Q: The target is a KaiB domain-containing protein from Acidovorax: MNPMARTETRHAQHEQPAEVSQPNDYRLYVSMASPISLRAIANARRILQEAYPGTHLLTVLNIAEHVDLARADQIIVSPTLLRLAPLPQRRFIGDLSDLNRLRRAFGILPAQGAA

The starting design is a 68-residue minibinder: SELERIIKVANEAIGTLRKKKKDPEAEMFGVTYEDAIIFALEKNGWKVTPEVKKLAKKLAKEHEKEDN

Predicted structure:
């Protein structure tokens, strides 16, 4: 029994991997001048790994180096976690410190007050 | 003056964050007016020195008082 045949279709090199493997595409804008940035990075990595293990992309962008992109993405404060895919876009603003609220937003935990 | 420009950028950042807090598509997870001011100043090319951070804290505190 060889399950590798199924996974080779998924990761076939003759296809453009970015188009095939971009179901949950996120950007995290941070200010590396701020110590809360490390916390935001850790929390964003954790939530995406919990919600979409192996099926997400997270790009961490220091605002001092990416002002034009932050402006194009209409980022107003850091840290901000931006969902680019799937649409519609969502913005999670702040250090992402309330992990259970974040887990509820990502559907990992049921909504508050569920019966 | 440079101080007046910093204050103008800071006040615009605070106003923008206040408006964003009312946006149902924006989910807020522990962000302050100080954070918004520092981001806006960095975006406009100011270096975040201790002096700039002290000013950002002062302006943020004044506007948090107005929110109450």
């Amino acid at each position: 029994m060889n399950p590798m045949a199924r996974t080779e279709t998924r990761h076939a090199q003759h296809e453009q991997p970015a188009e095939v493997s971009q179901p949950n595409d996120y950007r995290l804008y941070v200010s590396m001048a701020s110590p809360i940035s490390l916390r935001a990075i850790a929390n964003a990595r954790r939530i995406l790994q919990e919600a979409y293990p192996g099926t997400h992309l997270l790009t961490v962008l220091n605002i001092a180096e990416h002002v034009d992109l932050a402006r194009a993405d209409q980022i107003i404060v850091s840290p901000t976690l931006l969902r680019l895919a799937p649409l519609p876009q969502r913005r999670f603003i702040g250090d992402l410190s309330d992990l259970n609220r974040l887990r509820r937003a990502f559907g990992i935990l049921p909504a508050q007050g569920a019966a | 003056s440079e101080l007046e420009r910093i204050i103008k950028v800071a006040n615009e950042a605070i106003g923008t964050l206040r408006k964003k807090k009312k946006d149902p598509e924006a989910e807020m997870f522990g962000v302050t007016y100080e954070d918004a001011i520092i981001f806006a100043l960095e975006k406009n090319g100011w270096k975040v020195t201790p002096e700039v951070k002290k000013l950002a804290k002062k302006l943020a505190k004044e506007h948090e008082k107005e929110d109450n």

How does it sit on the target?

A: The structures here, and whether a change helps, hurts or preserves binding, are computed rather than measured. The binder's first strand runs along a target strand, with binder E27 and F29 making backbone hydrogen bonds to target I93, and F29 also to target D95. Binder T16 and K20 in the first helix, V31 in a loop and F39 in the second helix gather around the target loop from I75 to S78.

Q: What is the predicted consequence of F29S+G30Y for target engagement?

A: Binder F29 nestles among target F92, L96, R101 and L102, while G30, in the following loop, grazes target I93, G94 and D95. Engagement is probably weaker. The variant has no reliable pose. Serine may leave a largely hydrophobic patch uncovered, or tyrosine may crowd the turn, but the effects cannot be separated.

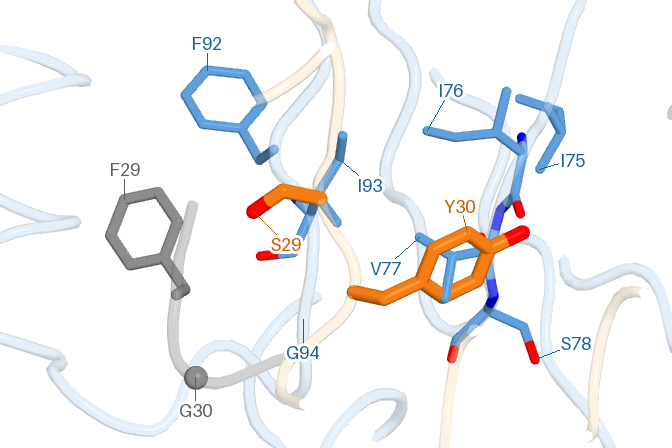
F29S+G30Y is overlaid on the parent's pose, with old side chains gray, new ones orange, and target residues including F92, I93 and G94 blue. Dashes in these pictures mark polar contacts in a single prediction; the text counts only contacts that most of the models share.

Q: Is V31D predicted to strengthen or weaken binding?

A: Binder V31 rests against target V77 and I93. The change is predicted to weaken binding. No dependable placement emerges, plausibly because a carboxylate between two hydrophobic side chains loses water without gaining a partner.

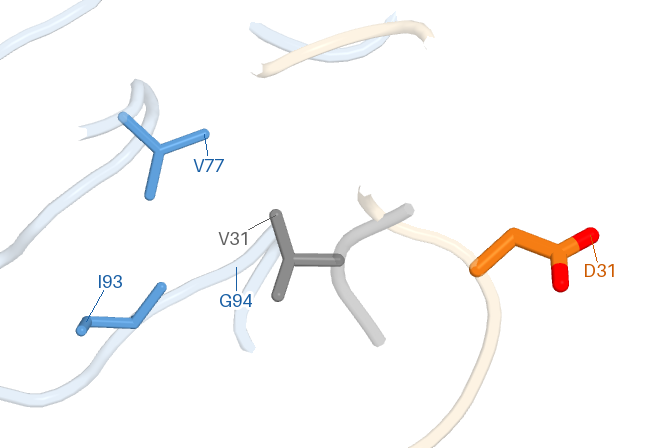
V31D is overlaid on the parent's pose beside target V77, I93 and G94.

Q: What's the binding outcome of G30S+F39D?

A: Binder G30 makes only glancing contact, whereas F39 lies against target I63, I75, I76, V77 and S78. A reduction is predicted, and the pose is uncertain. Putting a charge on that mostly nonpolar surface is a likely cause, though the serine may contribute.

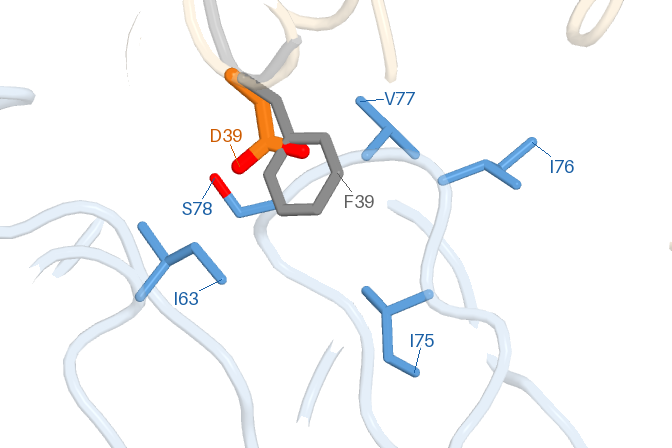
F39D is overlaid on the parent's pose among target I63, I75, I76, V77 and S78.

Q: Is K20L an upgrade over the parent, the best design so far?

A: Binder K20 leans on target I76 and I93. This is a sideways move in predicted binding, so the starting design remains the parent. Leucine touches the same residues, and binder E25 gains a backbone hydrogen bond with target R91. Lysine's hydrocarbon stem may already supply what leucine offers.

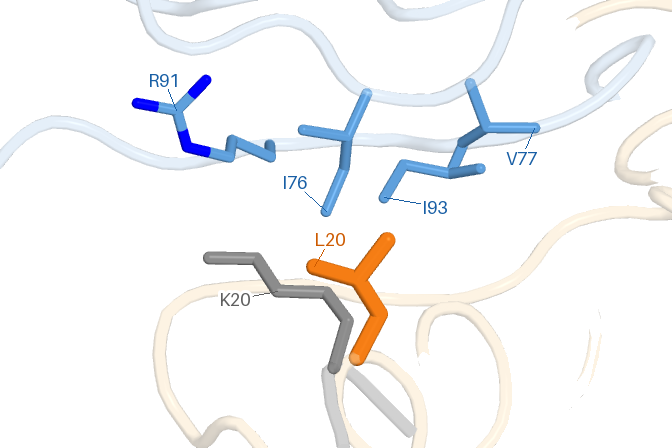
K20L is shown with target I76, V77, R91 and I93.

Q: What should L17V+E27S do to engagement?

A: Binder L17, in the first helix, brushes target I76. E27 forms a salt bridge with target R90 and touches target F92. Engagement probably weakens. There is no trustworthy pose, but serine cannot keep the salt bridge, and valine suits a helix less well than leucine, so either could matter.

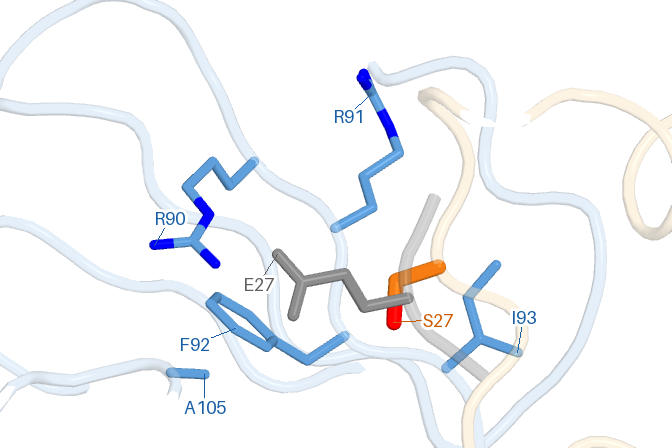
E27S is overlaid on the parent's pose near target R90, F92 and I93.

Q: Does E25Y strengthen or weaken predicted binding?

A: Binder E25 sits in the loop before the strand, with no consistent target contact. The change is predicted to weaken binding. The variant cannot be placed with confidence, and the contacts do not explain the loss.

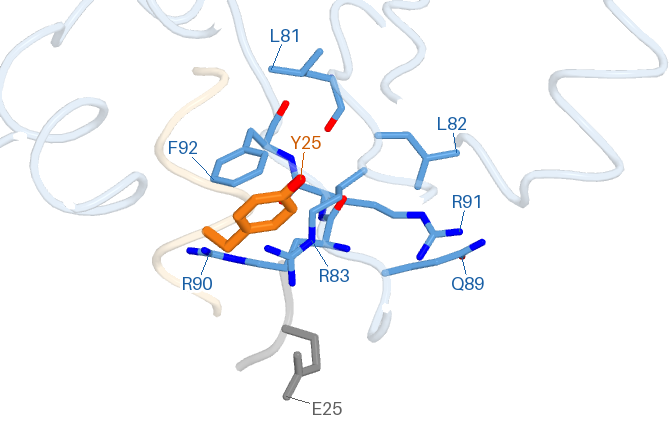
E25Y is overlaid on the parent's pose near target Q89, R90, R91 and F92.

Q: How does binding come out with F39W+E42D?

A: Both are in the binder's second helix, where F39 covers the target patch around I76 and E42 hydrogen-bonds to target S31. A large reduction is predicted, with no settled pose. Tryptophan may be too bulky for the patch, and the shorter aspartate may not reach S31. Neither is tested alone.

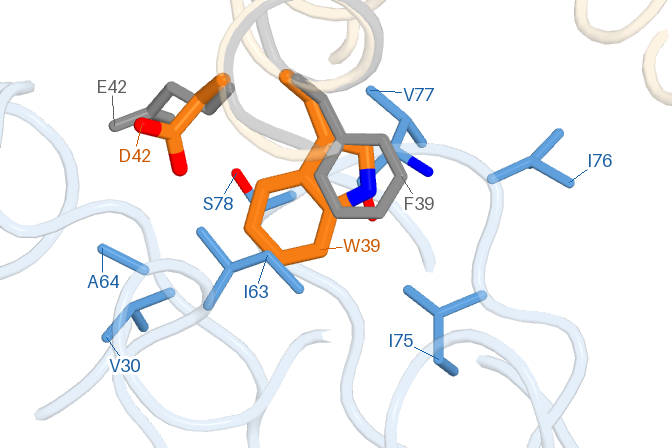
F39W+E42D is overlaid on the parent's pose near target V30, I63 and I75 through S78.

Q: Would K43L be an upgrade on the parent?

A: Binder K43, in the second helix, presses against target R71, bringing two positive charges together. Yes, it is a large predicted upgrade, and this variant becomes the parent. Leucine contacts target V67 and R71, and its backbone hydrogen-bonds to R71. Elsewhere, binder E25 gains a backbone hydrogen bond with target R91 and F29 settles onto target G94, although K20 now lies near the like charge of R91. The gain likely comes from replacing repulsion with nonpolar packing.

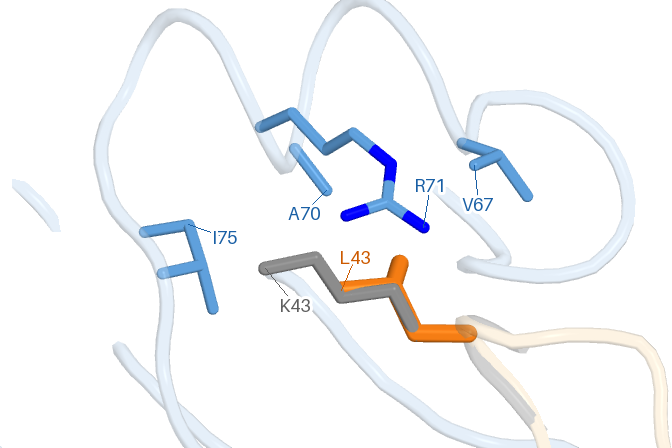
K43L is shown with target V67, A70, R71 and I75.

Q: What do you predict for engagement with V31L?

A: Binder V31 sits against target V77 and I93. Engagement is probably much weaker. Leucine keeps V77 but trades I93 for target G94. Binder K20 also loses I93, F29 loses G94, and L43 loses its hydrogen bond to target R71. The site seems to fit valine closely enough that a slightly longer side chain shifts the interface.

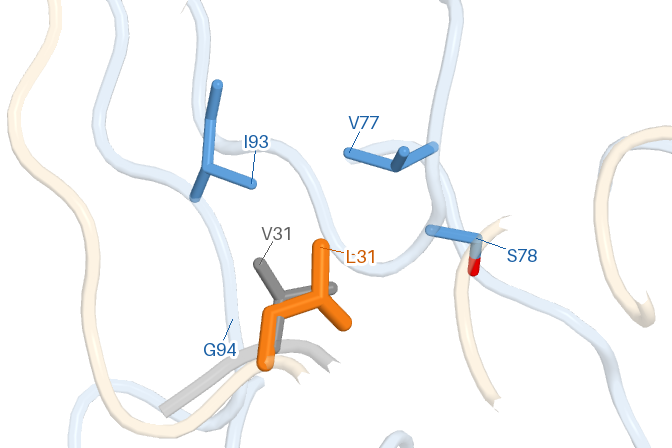
V31L is shown with target V77, S78, I93 and G94.

Q: Is D35V expected to strengthen binding or weaken it?

A: Binder D35, in the second helix, only skims target V77. The change is expected to weaken it. Valine makes no closer contact, and while binder E25 picks up target P88, L43 loses target V67 and the hydrogen bond to R71. A beta-branched residue may disturb this helix without adding useful packing.

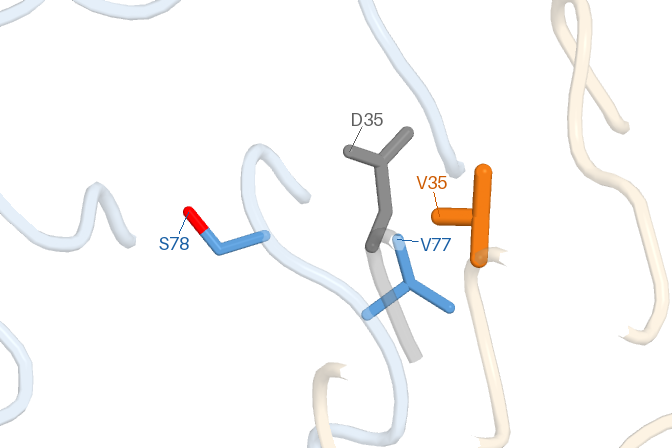
D35V is shown with target V77 and S78.

Q: What's the outcome for H63A?

A: Binder H63 lies in the third helix and has no lasting contact with the target. An improvement in binding is predicted, so the parent now carries K43L+H63A. Alanine makes no steady contact either, and the only addition is binder E25 against target P88. The contacts do not clearly explain this, though alanine's preference for helices could steady the fold.

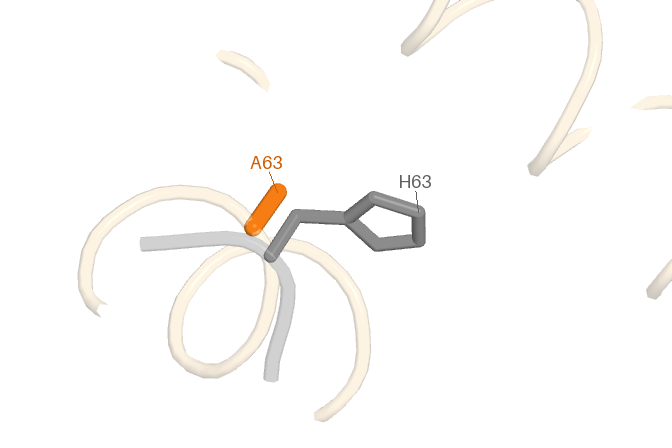
H63A is shown with the old binder overlaid on the new pose and no target residue near enough to draw.

Q: Is E27W+V31Y a step up from that parent?

A: Binder E27 has its salt bridge to target R90 and backbone bonds to R91 and I93, while V31 touches target V77 and I93. No, it is a large predicted downgrade. Tryptophan keeps the backbone bonds and lies on target R90, F92 and A105, without the salt bridge. Tyrosine adds target S78, P79 and G94, hydrogen-bonding to the S78 backbone. Meanwhile binder E25, F29 and F39 lose target P88, G94 and I75, respectively. The larger rings may make their contacts at their neighbours' expense.

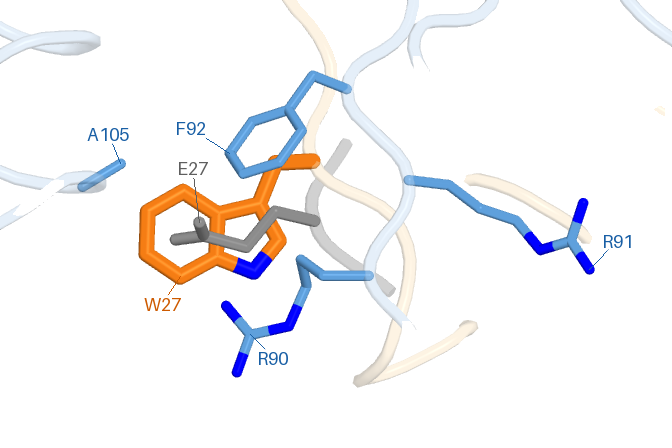
E27W is shown with target R90, R91, F92 and A105.

Q: How is A26G likely to affect engagement?

A: Binder A26, in the first strand, lightly touches target R91 and I93. Engagement is probably far weaker, and no convincing pose emerges. Glycine's flexibility may loosen the strand that pairs with the target.

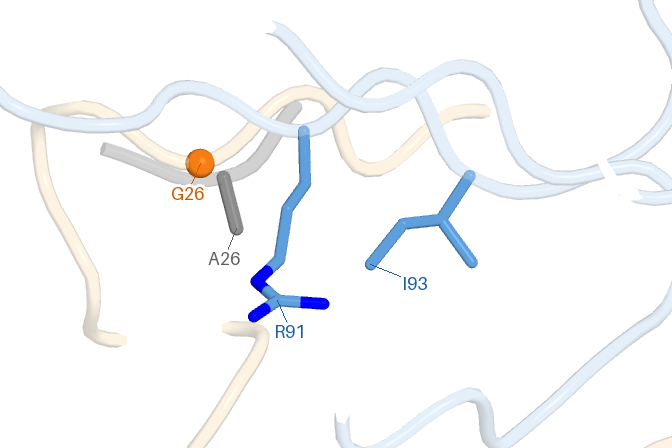
A26G is overlaid on the parent's pose beside target R91 and I93.

Q: Should T16W+A36L strengthen or weaken binding?

A: In this parent, binder T16 just reaches target I76, and A36, in the second helix, grazes target I76 and V77. The pair is predicted to weaken binding greatly. Its placement is unresolved, but both changes add bulk beside the same target loop, which suggests crowding.

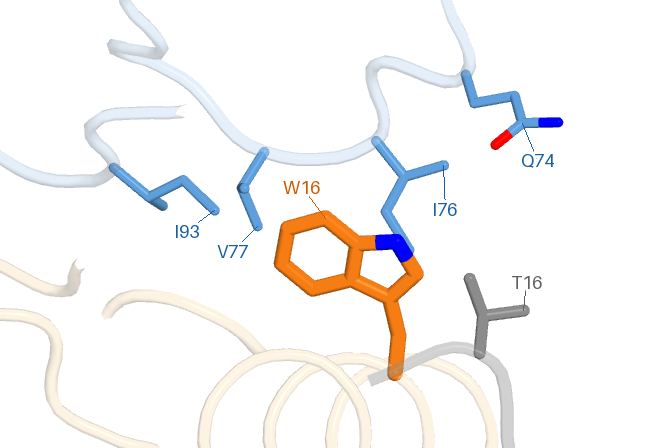
T16W is shown with target Q74, I76, V77 and I93.

Q: What happens to binding with A26W+F29V?

A: Binder A26 brushes target R91 and I93, while F29 lies across target F92, I93, G94, L96, R101 and L102. A large reduction is predicted. Tryptophan reaches target Q74, I76, R91 and I93. Valine keeps the backbone bonds but packs only against R101. Binder E27 gains F92, E25 loses target P88, and K20 no longer sits near R91's charge. Losing the phenyl ring is a plausible cause, though tryptophan may share responsibility.

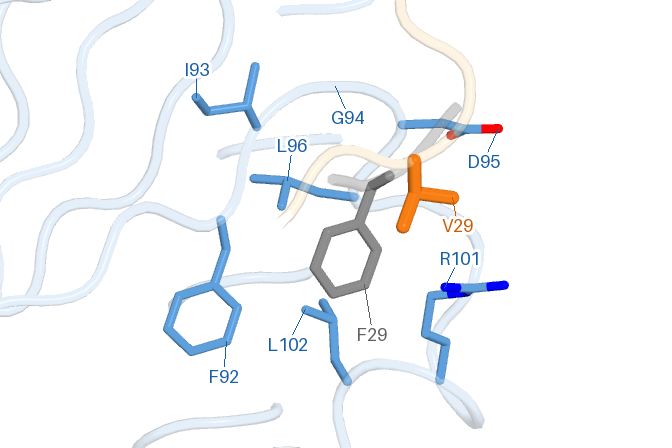
F29V is shown with target F92 through L96, R101 and L102.

Q: Is E25N+M28L an upgrade over the parent?

A: Binder E25 touches target P88 and R90 and shares a backbone bond with R91. M28, in the strand, rests on target I93, its backbone bonded to target R101. Yes, it is a predicted upgrade, and both changes are kept. The new residues make the same contacts, which leaves the gain unexplained. Asparagine may suit the loop's shape, or leucine may pack more firmly.

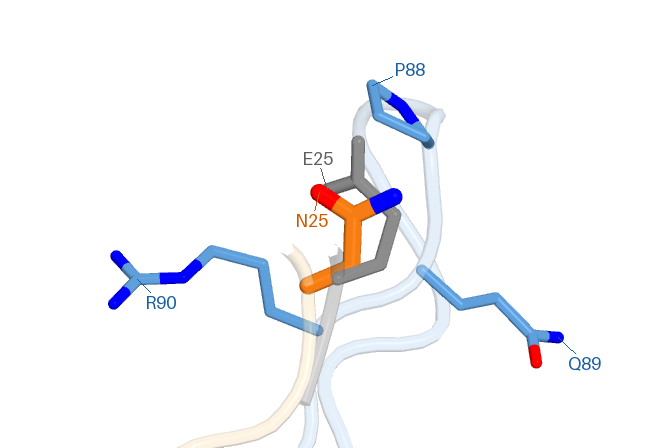
E25N is shown with target P88, Q89 and R90.

Q: Which design is best overall?

A: The one carrying E25N+M28L+K43L+H63A, which has a confidently modelled interface and is predicted to bind far better than the start: SELERIIKVANEAIGTLRKKKKDPNAELFGVTYEDAIIFALELNGWKVTPEVKKLAKKLAKEAEKEDN

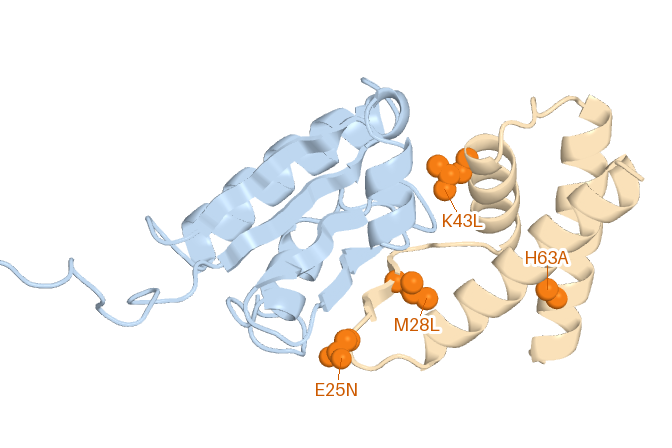
The whole final complex is shown with the target pale blue, the binder pale orange, and side chains that differ from the start as orange spheres.

Q: What does this target want from a binder?

A: The predictions favor a binder strand whose backbone pairs with target R91, I93 and D95. Along it, they favor alanine at 26, glutamate at 27 to meet target R90 and R101, and phenylalanine at 29 to fill the patch around target F92, L96 and L102. Beyond the strand, they favor a compact valine at binder 31 and phenylalanine at 39 against target I63 and the I75 to S78 loop. Support for 27, 29 and 39 comes from contacts and paired changes only.

The clearest predicted gain is a nonpolar leucine at binder 43, beside target V67 and R71. Alanine at binder 63 and the N25 and L28 pairing are also favored, for less evident reasons.

The predictions argue against a positive charge facing target R71, acidic residues on the hydrophobic patches, glycine in the pairing strand, valine at binder 35 and extra bulk around target I76 and V77, even when the larger side chain touches more of the target.